Scientist: The target is a DUF937 domain-containing protein from Hyphomicrobiales: MGILDGLLGNVLSALKGQGSSPEALGETLNKALANTQFGSLDGVLSQLQSSGLGTQVASWLGQGDNLPISADELRSALGNEQLQKLGTQLGIPMDQVGELLAKVLPPTVDKLSPDGMLKPPIGPTPG

The starting nanobody, numbered sequentially, is: QVQLQESGGGLVQAGGSLRLSCAASGSPGIILRMDWDRQAPGKQRELVATIDNAGSTDYADSVKGRFTISRDNAKNTVYLQMNSLKPEDTAVYYCNAGVHYLLRGSYYYWGQGTQVTVSS

Co-folded model of the target and the binder:
């Protein structure tokens, strides 16, 4: 559908125009999320994990292919009120926020993820 | 900052069971893995069990088949079910978390520990 693709393209271009790096995109999204319950991309991912979407989040943070996430899954996990707040900050209708996040979250998280599994040090309790 | 709170420790007879809990709270990052370590008196701290964000687990040889780690993502809590306990399992058990913040990097957090004492 051209009208939805056009709006998402405009938002993605604006987000990319602020630096074109995953870090710059992440910072822009964090600023928009600051007025939501989640506060940041980290908070969004934590909510997705708590809502039964942990497998998808793990795939984005791990090695291998990213599992997709749908706009409906995002609406269900994040809630319409919070998506409305995010949409206001991004200047797009609430019903398009889910589509935006579905497209940008997997690759953005993947590029901002660590290289591998963390292994905590073995030894005395740090204090 | 993430805070880890262990609970469920105590005194138990050999052959008994305990379930440890570790609840994570505070400013959430993405919890990539959670571990249970233990330290017995006069011994070095050792890894007991680990679970990652995909649900994959691993265990020290000394506890395989007796201990089970699990995670409840809805509660941000990890559990250690300890069955067939032996006096050698007596230790302070520590919960640890590796947490990633997408724009700030990765950090480790440790709990304060909970005492498990297994009497013969």
């Amino acid at each position: 559908m051209g009208i939805l693709d056009g709006l998402l393209g405009n938002v993605l271009s604006a987000l990319k125009g602020q630096g074109s790096s995953p870090e710059a995109l992440g910072e822009t999204l964090n600023k928009a999320l600051a007025n939501t319950q989640f506060g940041s991309l980290d908070g969004v991912l934590s909510q997705l994990q708590s809502s039964g979407l942990g497998t998808q989040v793990a795939s984005w943070l791990g090695q291998g292919d990213n599992l997709p996430i749908s706009a409906d899954e995002l609406r269900s996990a994040l809630g319409n009120e919070q998506l409305q707040k995010l949409g206001t900050q991004l200047g797009i209708p609430m019903d398009q926020v889910g589509e935006l996040l579905a497209k940008v979250l997997p690759p953005t998280v993947d590029k901002l993820s660590p290289d591998g599994m963390l292994k905590p040090p073995i030894g005395p309790t740090p204090g | 900052q993430v805070q880890l709170q262990e609970s469920g420790g105590g005194l138990v007879q050999a052959g008994g069971s305990l379930r440890l809990s570790c609840a994570a709270s505070g400013s959430p990052g993405i919890i990539l893995r959670m571990d249970w370590d233990r330290q017995a008196p006069g011994k070095q701290r050792e890894l007991v069990a680990t679970i990652d964000n995909a649900g994959s687990t691993d265990y020290a040889d000394s506890v395989k088949g007796r201990f089970t780690i699990s995670r409840d993502n809805a509660k941000n809590t990890v559990y250690l079910q300890m069955n067939s306990l032996k006096p050698e399992d007596t230790a302070v058990y520590y919960c640890n978390a590796g947490v990633h913040y997408l724009l700030r990097g990765s950090y480790y957090y440790w709990g304060q520990g909970t005492q498990v004492t297994v009497s013969s």

Colleague: All structures and outcomes here are computed predictions, with no experimental confirmation.

Scientist: What do the binder substitutions I30F in CDR1 and L103Y in CDR3 do?

Colleague: Predicted affinity increases greatly, making this variant the current lead. Ile30 packs against the target's Asp42, Leu45 and Leu61. In a shifted pose, the broader Phe30 covers Gln49, Gly54, Val57, Ala58 and Leu61, a largely nonpolar helical patch. Tyr103 keeps leucine's contact with target Leu112 and trades Gly26 and Glu27 for a hydrogen bond to target Asn30. Either substitution could be responsible.

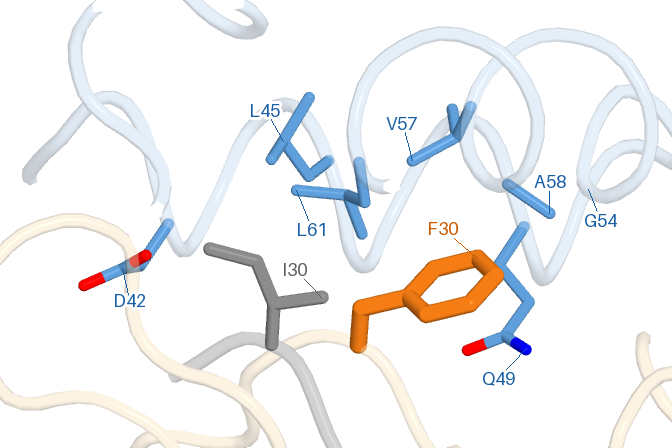
I30F, with the old side chain gray, the new one orange and target residues, including Val57 and Leu61, blue. Dashes in these pictures mark polar contacts in a single prediction; only those that persist from model to model count as bonds in the text.

Scientist: What about F30L, with R104L and Y109L in CDR3?

Colleague: They bring a large decrease in predicted affinity, and no reliable pose emerges. The binder's Arg104 and Tyr109 have no steady target contact to lose, so I suspect the loss of the Phe30 ring.

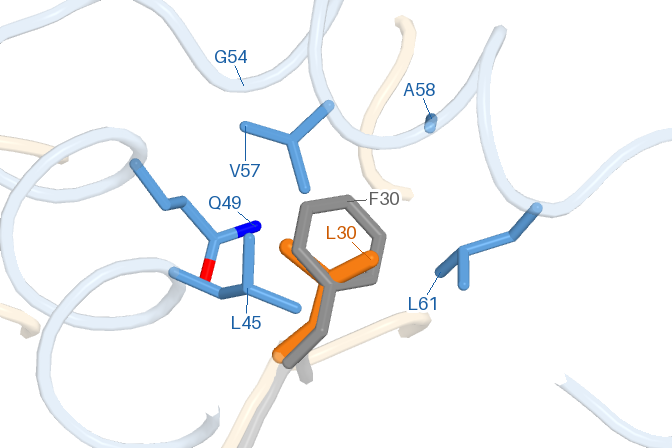
F30L beside target Gln49, Val57, Ala58 and Leu61.

Scientist: And Y101R alone, in CDR3?

Colleague: Predicted affinity increases, and the current lead takes on Arg101. Both side chains rest against target Asp42. A positive charge may suit that acidic neighbour, although no salt bridge appears.

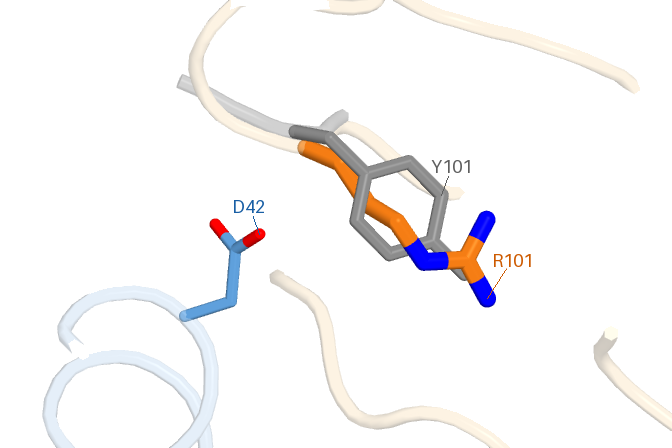
Y101R beside target Asp42.

Scientist: How do L102M and L103's replacement swapped again, Y103V, fare together?

Colleague: Predicted affinity decreases sharply. Binder Leu102 sits among the target's Leu41, Asp42, Leu45, Val109, Leu112 and Ser113, with a backbone hydrogen bond to Asp42. Methionine keeps all but Ser113. Val103 only grazes target Leu112 and Pro114, so the missing tyrosine ring may matter too.

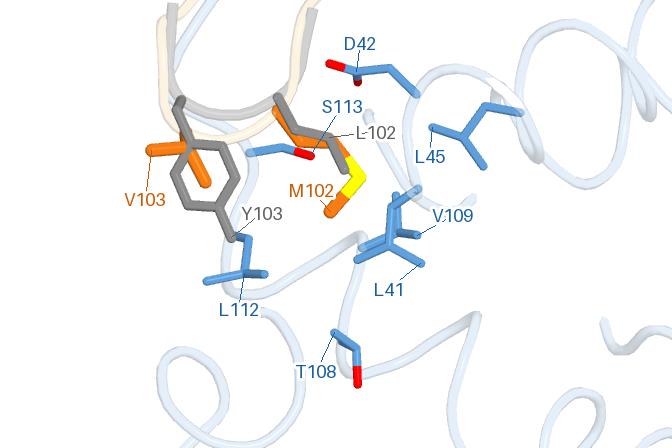
L102M and Y103V near target Leu41, Leu45, Val109 and Leu112.

Scientist: What if L102F is the only substitution?

Colleague: There is a decrease in predicted affinity. Phenylalanine keeps most of leucine's contacts but loses target Ser113. Elsewhere, the binder's Pro28, Arg101 and Ser106 lose their packing on Gly43, Asp42 and Leu118, respectively. The ring may be too bulky for this hydrophobic site.

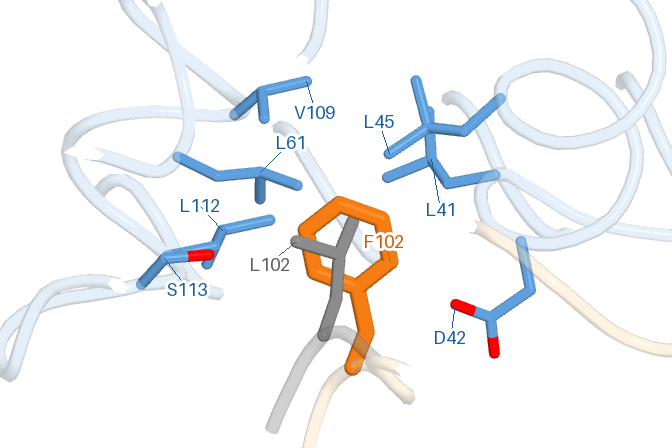
L102F among target Leu41, Leu45, Val109 and Leu112.

Scientist: Next, P28L in CDR1, with R104S and S106N in CDR3?

Colleague: This variant increases predicted affinity and becomes the current lead. The contacts don't explain why. Leu28 only brushes target Asp42 and Gly43, where proline packs, and Asn106 gives up serine's packing on target Leu118. Position 104 remains marginal. The pose shifts, with binder Trp110 gaining target Thr125 and Arg101 loosening from Asp42.

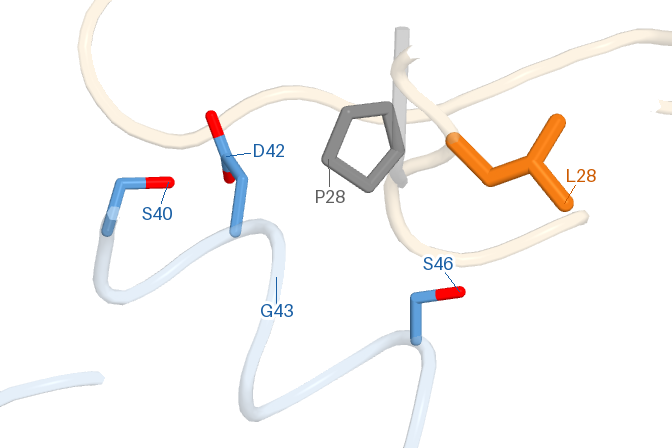
P28L near target Asp42, Gly43 and Ser46.

Scientist: What happens with F30S, D35E and Y108T?

Colleague: Predicted affinity decreases steeply, leaving no dependable pose. The binder's Asp35 in CDR1 and Tyr108 in CDR3 make only glancing contacts in the current lead. The likelier cause is small, polar Ser30, which could hardly cover the patch beneath Phe30.

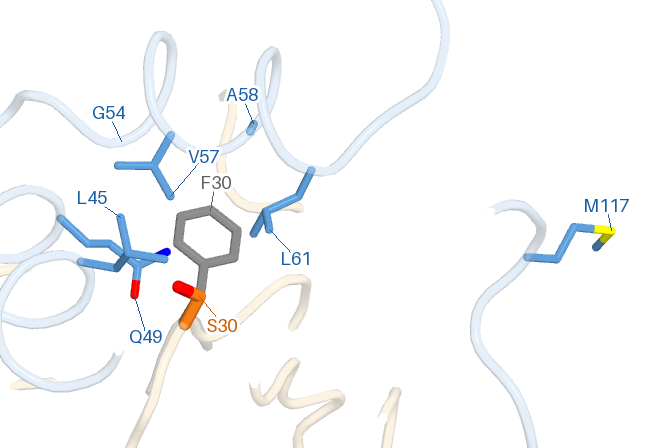
F30S facing target Gln49, Val57, Ala58 and Leu61.

Scientist: And L28K and I31S in CDR1, plus Y108N?

Colleague: The result is a large decrease in predicted affinity, with the binder's placement uncertain. Binder Leu28 and Tyr108 only skim the target, while Ile31 hydrogen-bonds to target Gln49 through its backbone. Serine could keep that bond, but might support the loop differently. The three effects can't be separated.

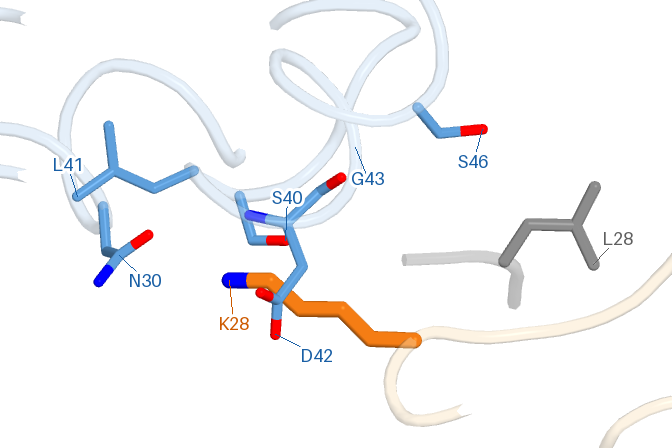
L28K, laid onto the earlier design's pose, near target Asp42, Gly43 and Ser46.

Scientist: How about L32Y in CDR1 with G105I in CDR3?

Colleague: Predicted affinity decreases substantially. Leu32 packs against target Met117, which tyrosine hardly reaches. Gly105 lightly touches target Pro114, whereas isoleucine finds no steady partner. Replacing a flexible glycine with a branched residue might also strain CDR3.

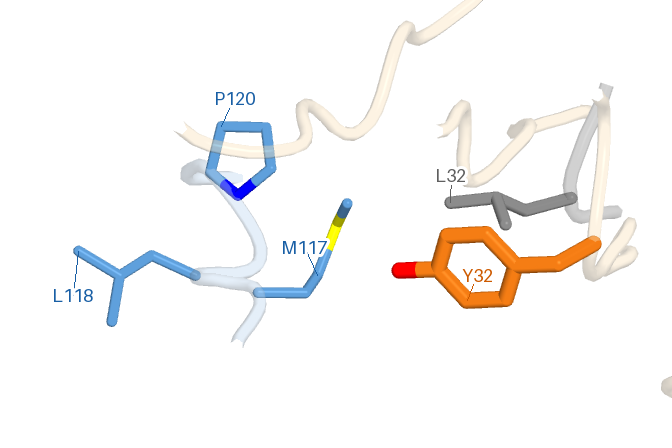
L32Y near target Met117, Leu118 and Pro120.

Scientist: What follows from L28E, F30I and Y108D?

Colleague: Another large decrease in predicted affinity, without a trustworthy pose. Binder position 30 loses its ring, and two light contacts give way to acidic side chains. Glu28 could be repelled by nearby target Asp42, though that is only an inference.

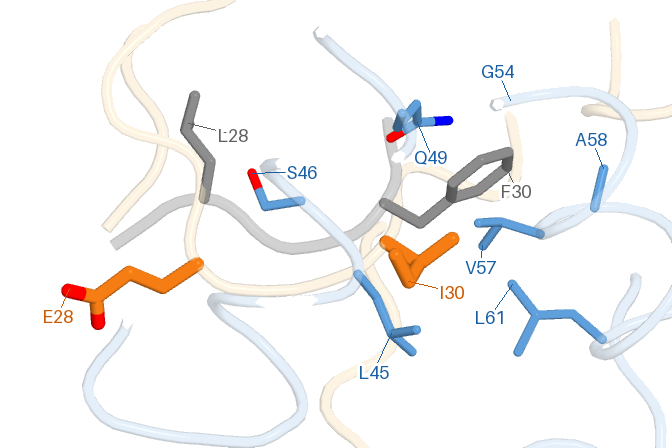
F30I and L28E near target Ser46, Gln49, Val57 and Leu61.

Scientist: And G29A in CDR1, together with Y108N?

Colleague: Predicted affinity increases, so both enter the current lead. Gly29 only grazes the target, while Ala29 packs against its Asp42 in a shifted pose. The added methyl may also steady the loop. Asn108 loses tyrosine's faint contacts around target Pro120 and Pro121, so that ring appears dispensable here.

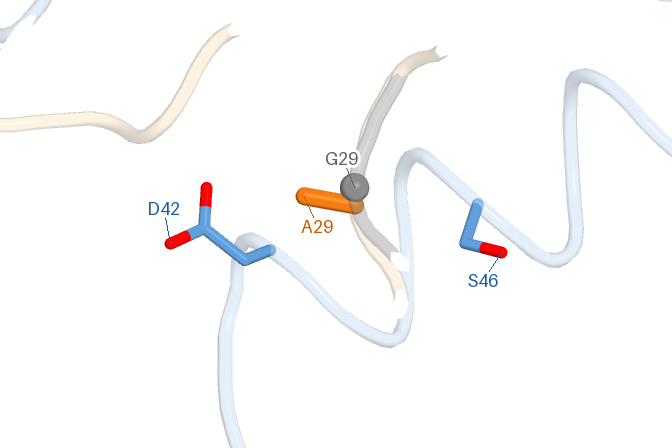
G29A beside target Asp42 and Ser46.

Scientist: What does R33D do in CDR1?

Colleague: Predicted affinity is essentially unchanged, and the current lead keeps Arg33. Arginine packs against target Pro120, while aspartate has no steady contact. Neither that packing nor the positive charge seems to contribute much.

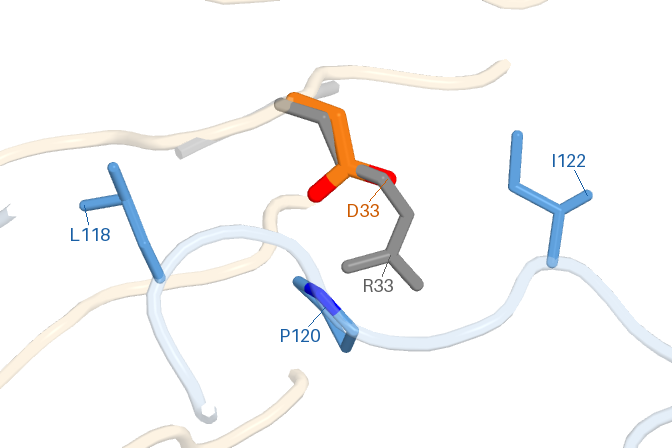
R33D near target Leu118, Pro120 and Ile122.

Scientist: What about combining I31F, R101Q and L102F?

Colleague: Predicted affinity decreases heavily, and no convincing pose is found. The variant alters the residue whose backbone bonds to target Gln49, removes a positive charge near target Asp42, and replaces the well-packed Leu102. L102F is unfavorable alone in an earlier design, so it plausibly contributes.

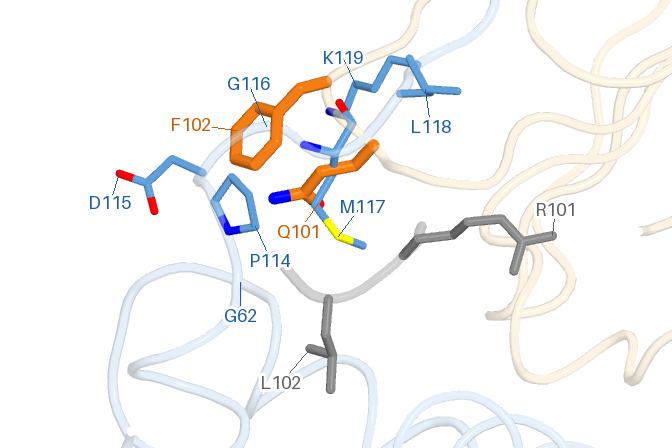
L102F and R101Q, laid onto the earlier design's pose, with target Pro114, Met117 and Leu118.

Scientist: And F30R by itself?

Colleague: That one substitution greatly decreases predicted affinity and leaves the pose unresolved. It isolates binder position 30: a flexible, charged side chain apparently cannot replace a ring lying over target Gly54, Val57, Ala58 and Leu61.

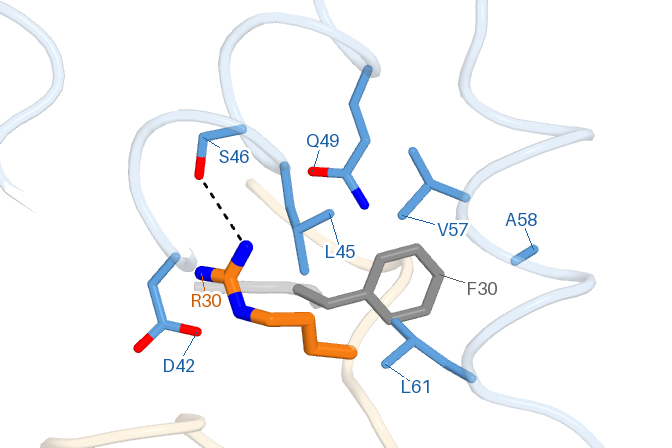
F30R facing target Gln49, Val57, Ala58 and Leu61.

Scientist: How do L28K, R33Y and, in CDR3, Y107M fare?

Colleague: Predicted affinity decreases by a wide margin, despite new contacts. Lys28 hydrogen-bonds to the backbone of target Gln37 and packs on Gly43, and Tyr33 adds target Lys119 to Pro120. Position 107 has no steady contact either way. However, binder Ala29 loses target Asp42, and framework Asn76 loses its hydrogen bond to target Ser50, which may outweigh the gains.

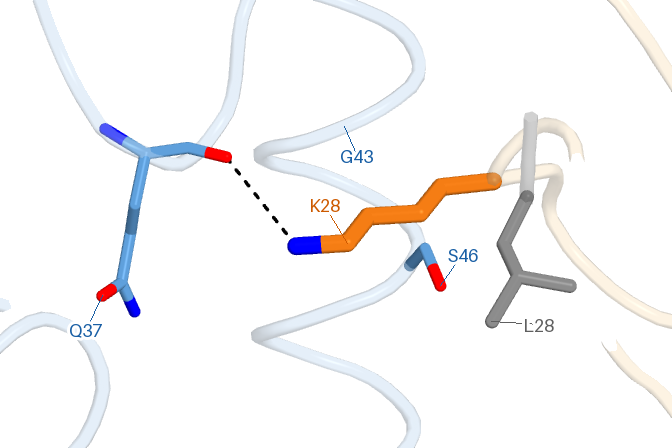
L28K near target Gln37, Gly43 and Ser46.

Scientist: Which design is best overall?

Colleague: The current lead, carrying P28L, G29A, I30F, Y101R, L103Y, R104S, S106N and Y108N. Its modelled interface is confident, and its predicted affinity is far above the starting design's: QVQLQESGGGLVQAGGSLRLSCAASGSLAFILRMDWDRQAPGKQRELVATIDNAGSTDYADSVKGRFTISRDNAKNTVYLQMNSLKPEDTAVYYCNAGVHRLYSGNYNYWGQGTQVTVSS

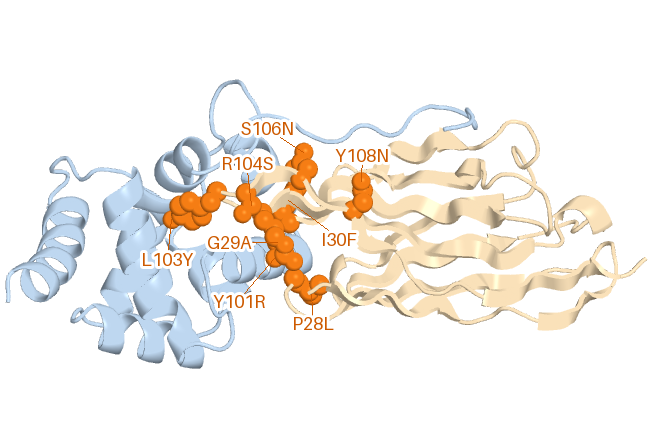
The final complex, with the target pale blue, the binder pale orange and side chains that differ from the start as orange spheres.

Scientist: So what does this target want from a binder?

Colleague: The predictions favor two hydrophobic anchors: phenylalanine at binder position 30, over the target's Gln49 to Leu61 patch, and leucine at 102, against target Leu41, Leu45 and Leu112. Arginine beats tyrosine at 101, near target Asp42. Tyr103, bonding to target Asn30 and Leu112, Ala29 on Asp42 and Leu32 on Met117 look useful, though none is varied alone. Hydrogen bonds to target Gln49, Ser50 and Ser113 complete the modelled interface, while binder positions 33 and 108 appear more forgiving.

The predictions argue against arginine at 30 and phenylalanine at 102. Smaller residues at 30 and charged ones at 28 also deserve caution, although they appear only alongside other substitutions.